User: The target is the ACB domain of bovine acyl-CoA-binding domain-containing protein 5: HETRFEAAVKVIQSLPKNGSFQPTNEMMLKFYSFYKQATEGPCKLSKPGFWDPVGRYKWDAWSSLGDMTKEEAMIAYVEEMKKILETMPM

The starting minibinder is: PSEKLKRLFRELSEILKEMREEVEKAKRTGKPDFRRLIELIMRFKKTADEAAENLKTEEERRILDDFYAIFMRILKEFFKTADEIERAQ

In silico complex, binder last:
């Protein structure tokens, strides 16, 4: 799972900035949260202040995964990446 | 296109060929090589980013977009092949 997860991360990082294959901001937030959970485990950070709305969105997404294990997060990341590959027509 | 851009497009074509070979090798051996795939993805991104910096015409942009379309199709095939192999075990 770890190597497959690493490959999926590289796929997402390789997407063109302004092409038809770009995930939405909401999808990118999912990738962020699964990545943080997979690499660092459940969120232990305090919620950022109201002056940091981007930080609060990221914190909410990561924190919402609760006790999801690192392995479960790796699997979730790969499955979400596969959805990108399946739903983007060629 | 400039000589630099022609070279970058040739490099992208070679990277895609190597990626296709990895799909076929995974099918033959039953052992998908994700480490090799990661290397090829990183090379593709680096080369494609440099090509994007050297585009002058819409035709050149369409050519780069075509390389990306093929890249994504091969990635889809690779992960599908890896899944099929896992299910067969």
């Amino acid at each position: 799972h770890e190597t497959r997860f690493e490959a999926a991360v590289k796929v997402i990082q390789s997407l063109p900035k302004n092409g038809s294959f770009q995930p939405t901001n909401e999808m990118m937030l999912k990738f962020y949260s699964f990545y943080k959970q997979a690499t660092e485990g459940p969120c232990k950070l305090s919620k950022p202040g109201f002056w940091d709305p981007v930080g609060r969105y990221k914190w909410d997404a990561w924190s919402s995964l609760g006790d999801m294990t690192k392995e479960e997060a790796m699997i979730a990341y790969v499955e979400e990446m596969k959805k990108i590959l399946e739903t983007m027509p060629m | 296109p400039s000589e630099k851009l022609k070279r970058l497009f040739r490099e992208l074509s070679e990277i895609l060929k190597e990626m296709r070979e990895e799909v076929e090798k995974a099918k033959r051996t039953g052992k998908p090589d994700f480490r090799r795939l990661i290397e090829l993805i990183m090379r593709f991104k680096k080369t494609a980013d440099e090509a994007a910096e050297n585009l002058k015409t819409e035709e050149e942009r369409r050519i780069l977009d075509d390389f990306y379309a093929i890249f994504m199709r091969i990635l889809k095939e690779f992960f599908k092949t890896a899944d099929e192999i896992e299910r067969a075990q």

Where do they meet?

Model: Binder helices 2 and 3 lie against target residues Thr3 to Pro16 and Val78 to Met90. Target Val11, Leu15, Met81 and Leu85 form a nonpolar patch bordered by charged Arg4, Lys10, Lys82 and Glu86. All structures and effects on binding here are computed, not measured.

User: What does R35Q/R73M/L75A/A82Y do? Binder Leu75 rests on target Val11 and Leu85; the others only graze the target.

Model: The modelled interface deteriorates sharply. Met73 reaches target Pro89 and Tyr82 meets target Arg4, but Ala75 hardly reaches leucine's partners. Lost central packing is a plausible cause, though not isolated.

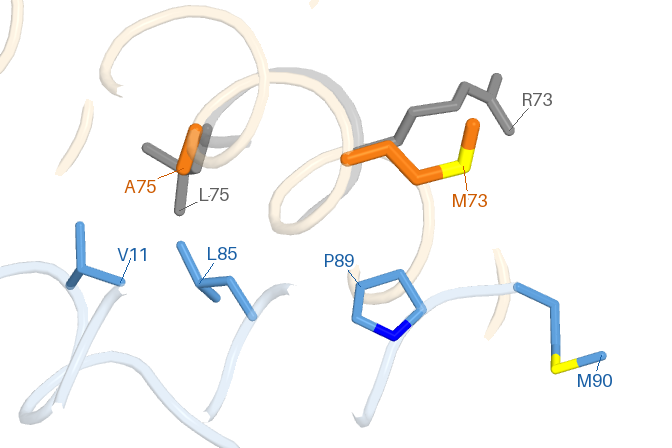
L75A and R73M (old side chains gray, new orange) with target Val11, Leu85, Pro89 and Met90 (blue). Each close-up shows one of several predicted models, with close polar atoms joined by dashes; some don't hold up in repeat predictions, and the text doesn't count them.

User: And S13A/I41V/M42E? Binder Ile41 and Met42 touch target Lys10, while Ser13 has no steady partner.

Model: It scores about level with the start, which remains the current lead. Val41 and Glu42 keep touching target Lys10, and Glu42 adds a salt bridge, perhaps too exposed to contribute much.

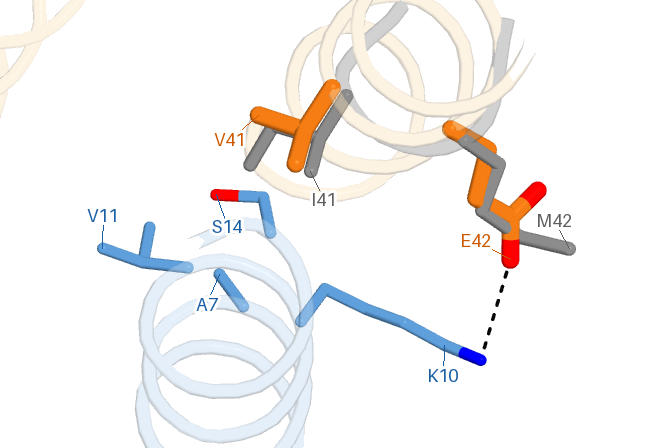
I41V and M42E with target Ala7, Lys10, Val11 and Ser14.

User: What about F34S/I41Q/Y68W/I70M? Binder Phe34 covers target Thr3 and Arg4, Ile41 meets Lys10, and Tyr68 meets Pro16 and Phe21.

Model: This variant scores far below the lead. It has no reliable pose, so contacts cannot explain why; making positions 34 and 41 polar may remove useful packing.

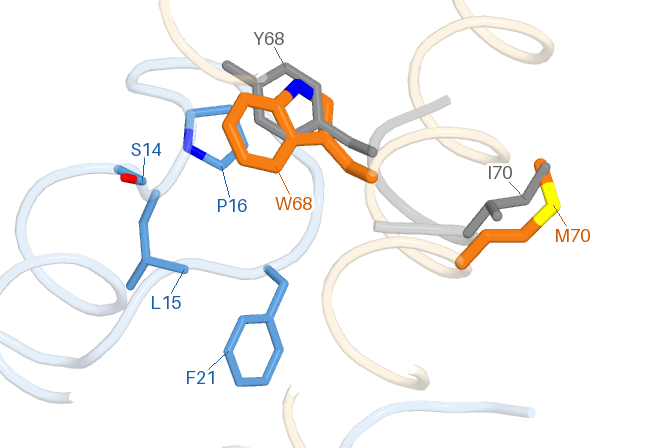
Y68W and I70M with target Ser14, Leu15, Pro16 and Phe21.

User: How does Y68L/R73V/L75M/F79M fare? Binder Phe79 lies on target Ala7 and Met81, near Leu75's patch.

Model: The modelled interface deteriorates greatly. Met75 keeps leucine's partners, but Leu68 loses target Phe21 and Met79 loses target Ala7, suggesting the rings cover this surface better.

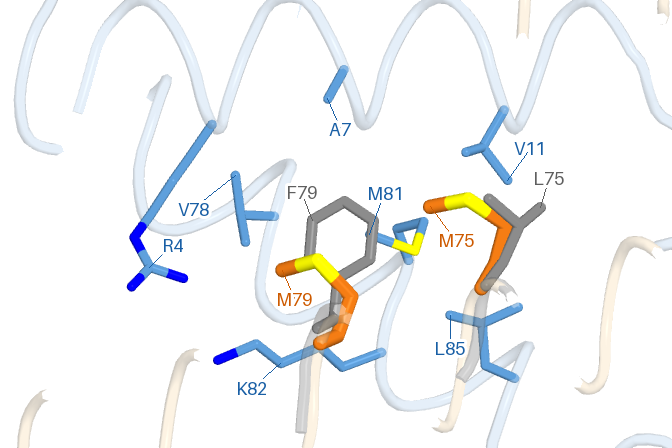
F79M and L75M with target Ala7, Val11, Met81 and Leu85.

User: And I41V/R61Q/K76R? Binder Lys76 touches target Leu85 and salt-bridges target Glu86; Arg61 has no steady contact.

Model: The modelled interface improves, making this the current lead. Arg76 trades the salt bridge for hydrogen bonds to the backbone of target Leu85 and Met88. Its guanidinium group probably suits the free carbonyls at this helix end, though the credit may be shared.

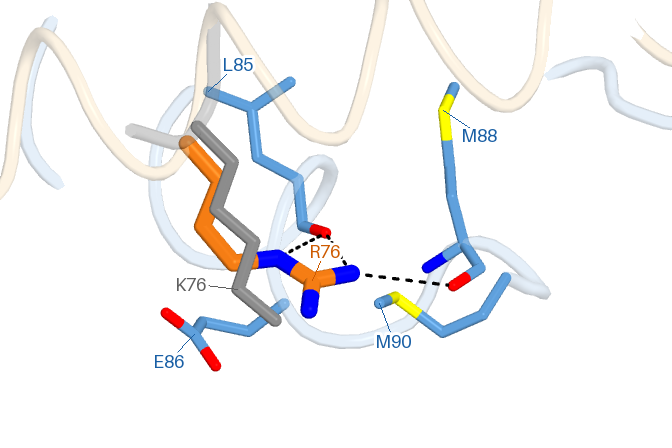
K76R with target Leu85, Glu86, Met88 and Met90.

User: What of K6R/M42E/F71Y/R87A? Binder Phe71 touches target Ser14; Lys6 and Arg87 lie outside the interface.

Model: Little changes, and the lead stays. Tyr71 hydrogen-bonds to target Ser14 and Glu42 pairs with target Lys10, possibly offset by binder Arg35 losing its bridge to target Glu6.

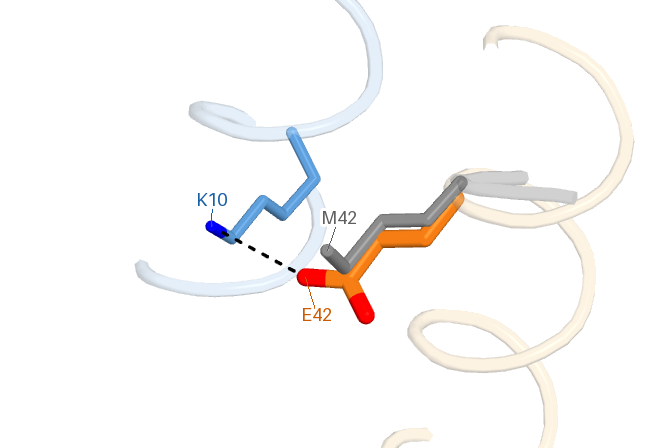
M42E with target Lys10.

User: And M42E/M72F/R87A? Binder Met72 sits among target Leu15, Leu85 and Met88.

Model: It scores below the lead. Phe72 adds target Pro16, but binder Arg76 loses its backbone hydrogen bonds and Arg35 its salt bridge, which may outweigh the extra packing.

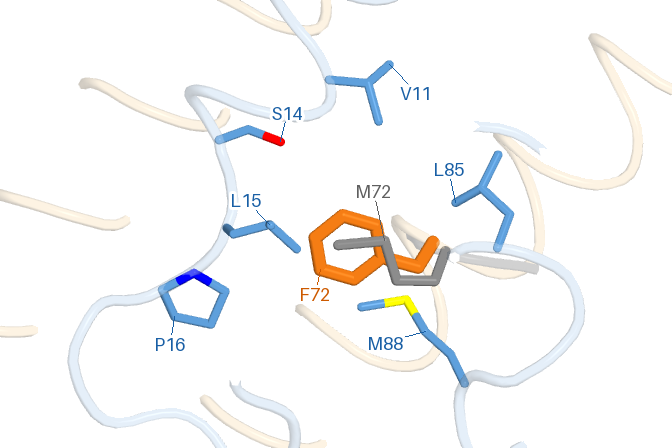
M72F with target Leu15, Pro16, Leu85 and Met88.

User: What about M42E/M72F/L75V/K80R? Binder Leu75 spans target Val11 and Leu85, and Lys80 has no steady partner.

Model: This roughly ties the lead and is not kept. Val75 gives up target Leu85, while Phe72 adds target Val11 and Pro16, and Arg80 bridges to target Glu86. Gains and losses may cancel.

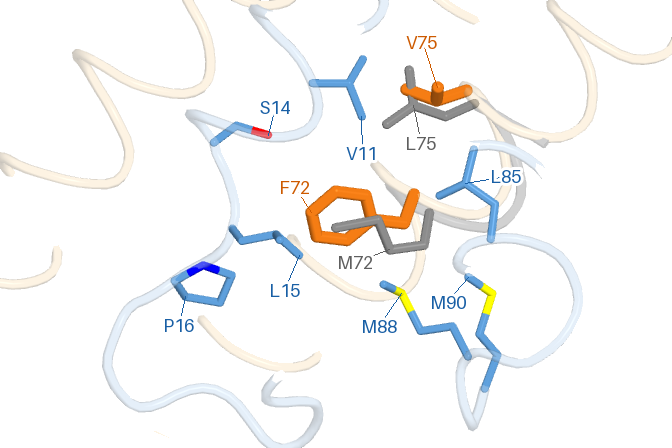
M72F and L75V with target Val11, Leu15, Pro16 and Leu85.

User: And R35T/I38Y/K45L/L75Y? Binder Arg35 pairs with target Glu6, Ile38 covers Glu6, Ala7 and Lys10, and Lys45 lies along Gln13 and Ser14.

Model: The variant scores far below the lead, with no dependable placement. The tyrosines might crowd the interface, but no contacts confirm that.

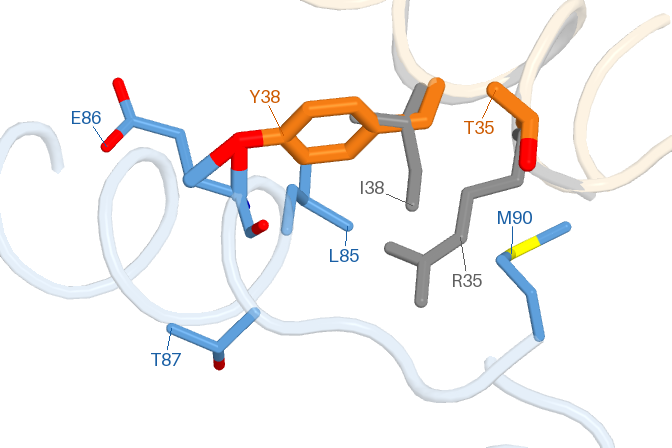
I38Y and R35T, the old binder overlaid on the new pose, with target Leu85, Glu86, Thr87 and Met90.

User: How about R35K/V41I/F71Y/R76K? Binder Arg35 holds target Glu6, and Arg76 the target backbone.

Model: The modelled interface holds steady, so the lead stands. Lys35 and Lys76 lose those bonds, but Lys76 bridges to target Glu86, Ile41 adds target Val11 and Tyr71 bonds to target Ser14. Apparently other contacts can compensate for the arginines.

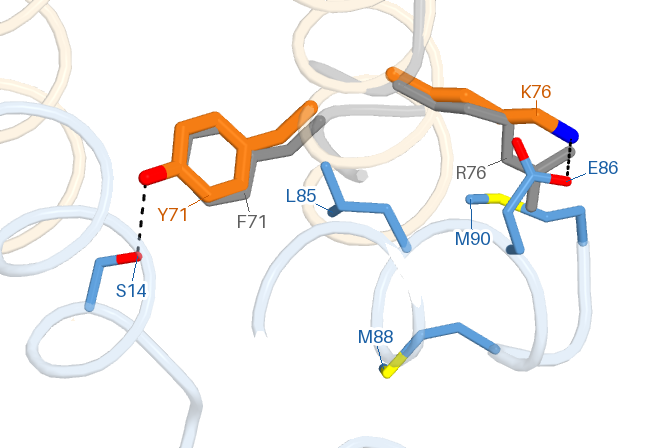
R76K and F71Y with target Ser14, Leu85, Glu86 and Met88.

User: And M42E/M72F/K80R, starting from binder Met42 on target Lys10 and Met72 in the nonpolar patch?

Model: It scores about even, leaving the lead unchanged. Phe72 adds target Pro16 and Arg80 pairs with target Glu86. Since M42E/M72F/R87A fares worse, Arg80 may help, though position 87 also differs.

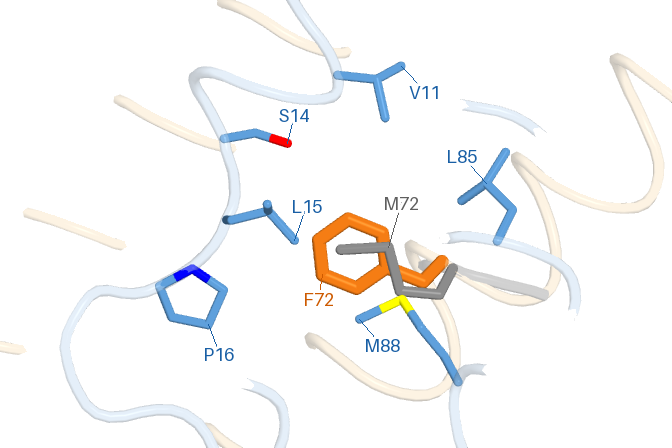
M72F with target Leu15, Pro16, Leu85 and Met88.

User: What does M42E/D65N/L75V do? Binder Asp65 has no steady contact, whereas Leu75 touches target Val11 and Leu85.

Model: There is no clear change, and it is not carried forward. Val75 keeps both partners and Asn65 brushes target Phe21, so valine seems large enough here.

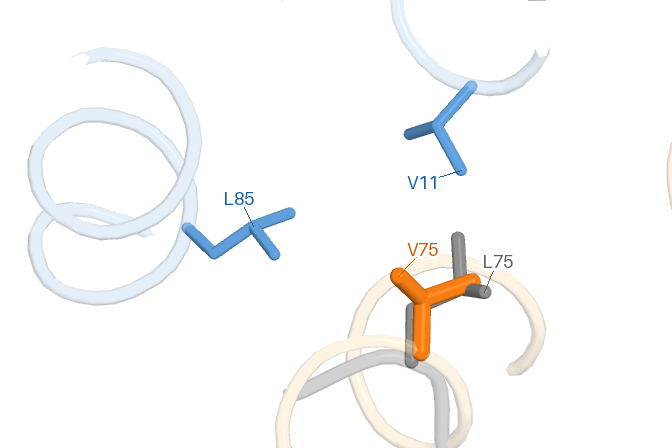
L75V with target Val11 and Leu85.

User: And D65N/F71Y/M72F/K80R? Binder Phe71 meets target Ser14, and Met72 meets target Leu15, Leu85 and Met88.

Model: This scores above the current lead and replaces it. Tyr71 hydrogen-bonds to target Ser14, Phe72 exchanges target Leu85 for Pro16, and Arg80 bridges to target Glu86. Each mutation also appears in a level variant, so the benefit probably lies in the combination.

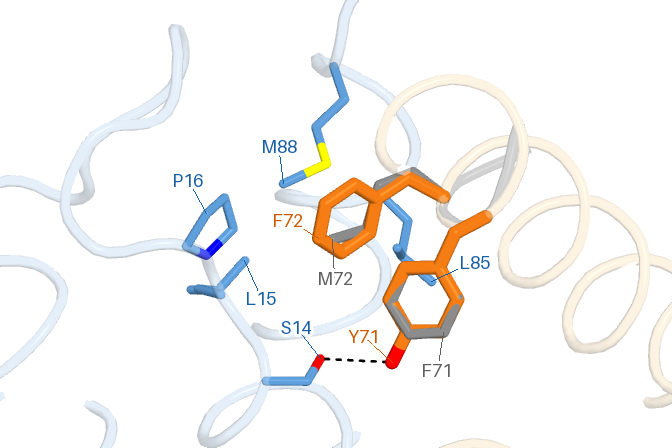
M72F and F71Y with target Ser14, Leu15, Pro16 and Met88.

User: What about I38L/V41T/F79D/E86D? Binder Val41 touches target Lys10 and Val11, Phe79 covers target Met81 and Lys82, and the binder's own Glu86 pairs with target Arg4.

Model: The modelled interface deteriorates severely, leaving no trustworthy pose. Putting charged Asp79 against nonpolar surface is a likely cost, although contacts cannot establish it.

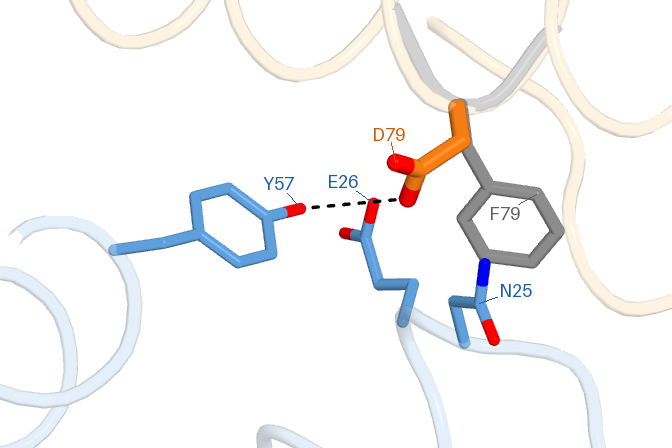
F79D, the old binder overlaid on the new pose, with target Asn25, Glu26 and Tyr57.

User: And F34Q/I38L/D83S? Binder Phe34 covers target Thr3 and Arg4, Ile38 meets Glu6 and Ala7, and Asp83 bridges to Arg4 and Lys82.

Model: It scores far below the lead. Gln34 and Leu38 retain those partners, but Ser83 offers only a hydrogen bond to target Lys82. Lost charge pairing may be responsible, as may the missing ring.

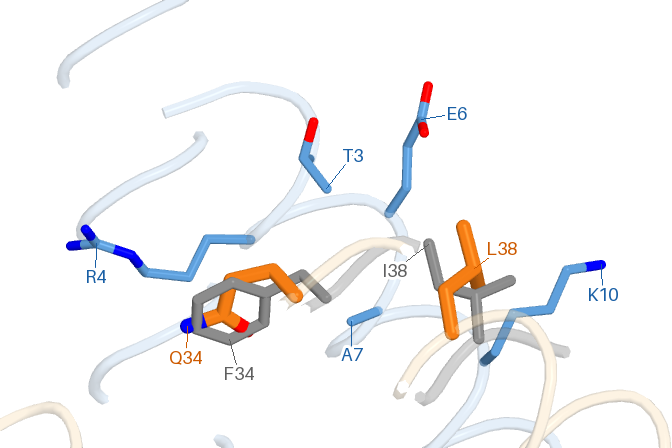
I38L and F34Q with target Thr3, Arg4, Glu6, Ala7 and Lys10.

User: How does F9Y/K56R/L75V/R87A fare? Of these binder residues, only Leu75 has steady contacts, with target Val11 and Leu85.

Model: The modelled interface improves slightly, and this becomes the current lead. Val75 keeps target Val11, while binder Phe72 picks up target Leu85 and Phe79 gains target Val78. Valine may let its neighbours settle closer, but other variants containing it only tie.

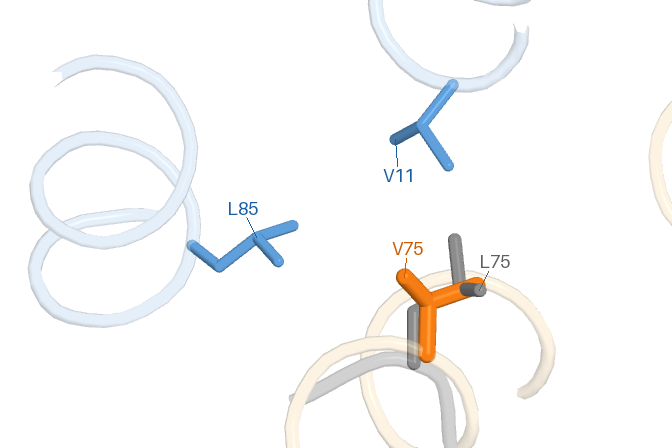
L75V with target Val11 and Leu85.

User: And S13A/K17R/V41I? Binder Val41 touches target Lys10 and Val11; the others sit outside the interface on helix 1.

Model: It scores much the same, and the lead stays. Ile41 touches only target Lys10, and its extra carbon seems to matter little.

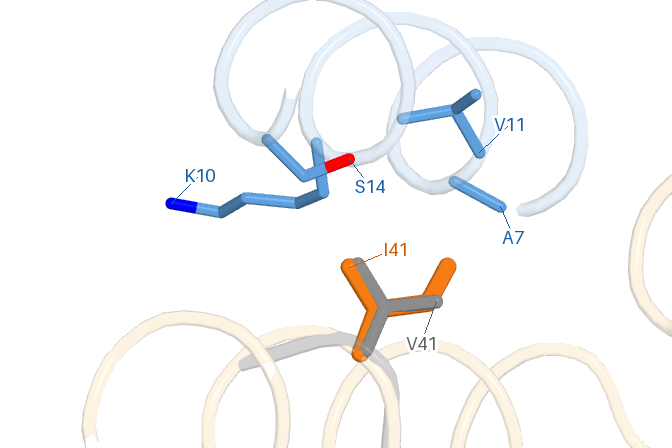
V41I with target Ala7, Lys10, Val11 and Ser14.

User: Which design is best overall?

Model: The current lead, F9Y/I41V/K56R/R61Q/D65N/F71Y/M72F/L75V/K76R/K80R/R87A, scores far above the start and has a confidently predicted interface: PSEKLKRLYRELSEILKEMREEVEKAKRTGKPDFRRLIELVMRFKKTADEAAENLRTEEEQRILNDFYAIYFRIVREFFRTADEIEAAQ

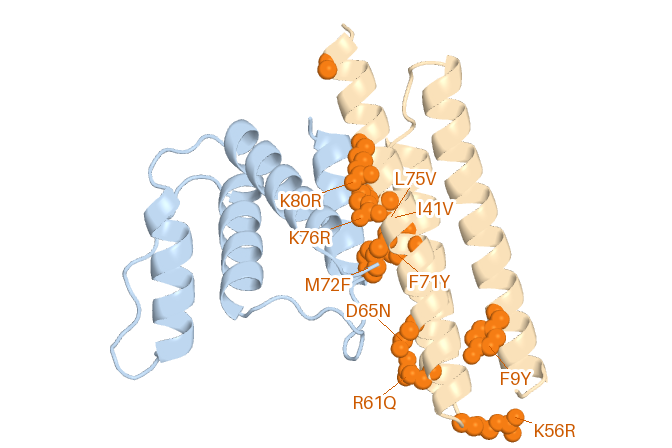
The final complex, target pale blue and binder pale orange, with side chains that differ from the start as orange spheres.

User: What does this target want from a binder?

Model: The predictions favor a nonpolar centre on binder helix 3: Phe72 over target Leu15, Pro16, Leu85 and Met88, valine or leucine at 75 against target Val11, and Phe79 over target Val78 and Met81. Binder Phe34, Ile38, Tyr68 and valine or isoleucine at 41 extend the packing.

Around that centre, they favor matched polar groups: Tyr71 for target Ser14, Arg76 for the backbone at target Leu85, Arg80 for target Glu86, and binder Asp83 and Glu86 for target Arg4, with Asp83 also reaching target Lys82.

They disfavor variants with alanine or tyrosine at binder position 75, without the rings at 34 or 79, or without the charge at 83, though these mutations always come alongside others. An added salt bridge from binder Glu42 brings no evident predicted gain.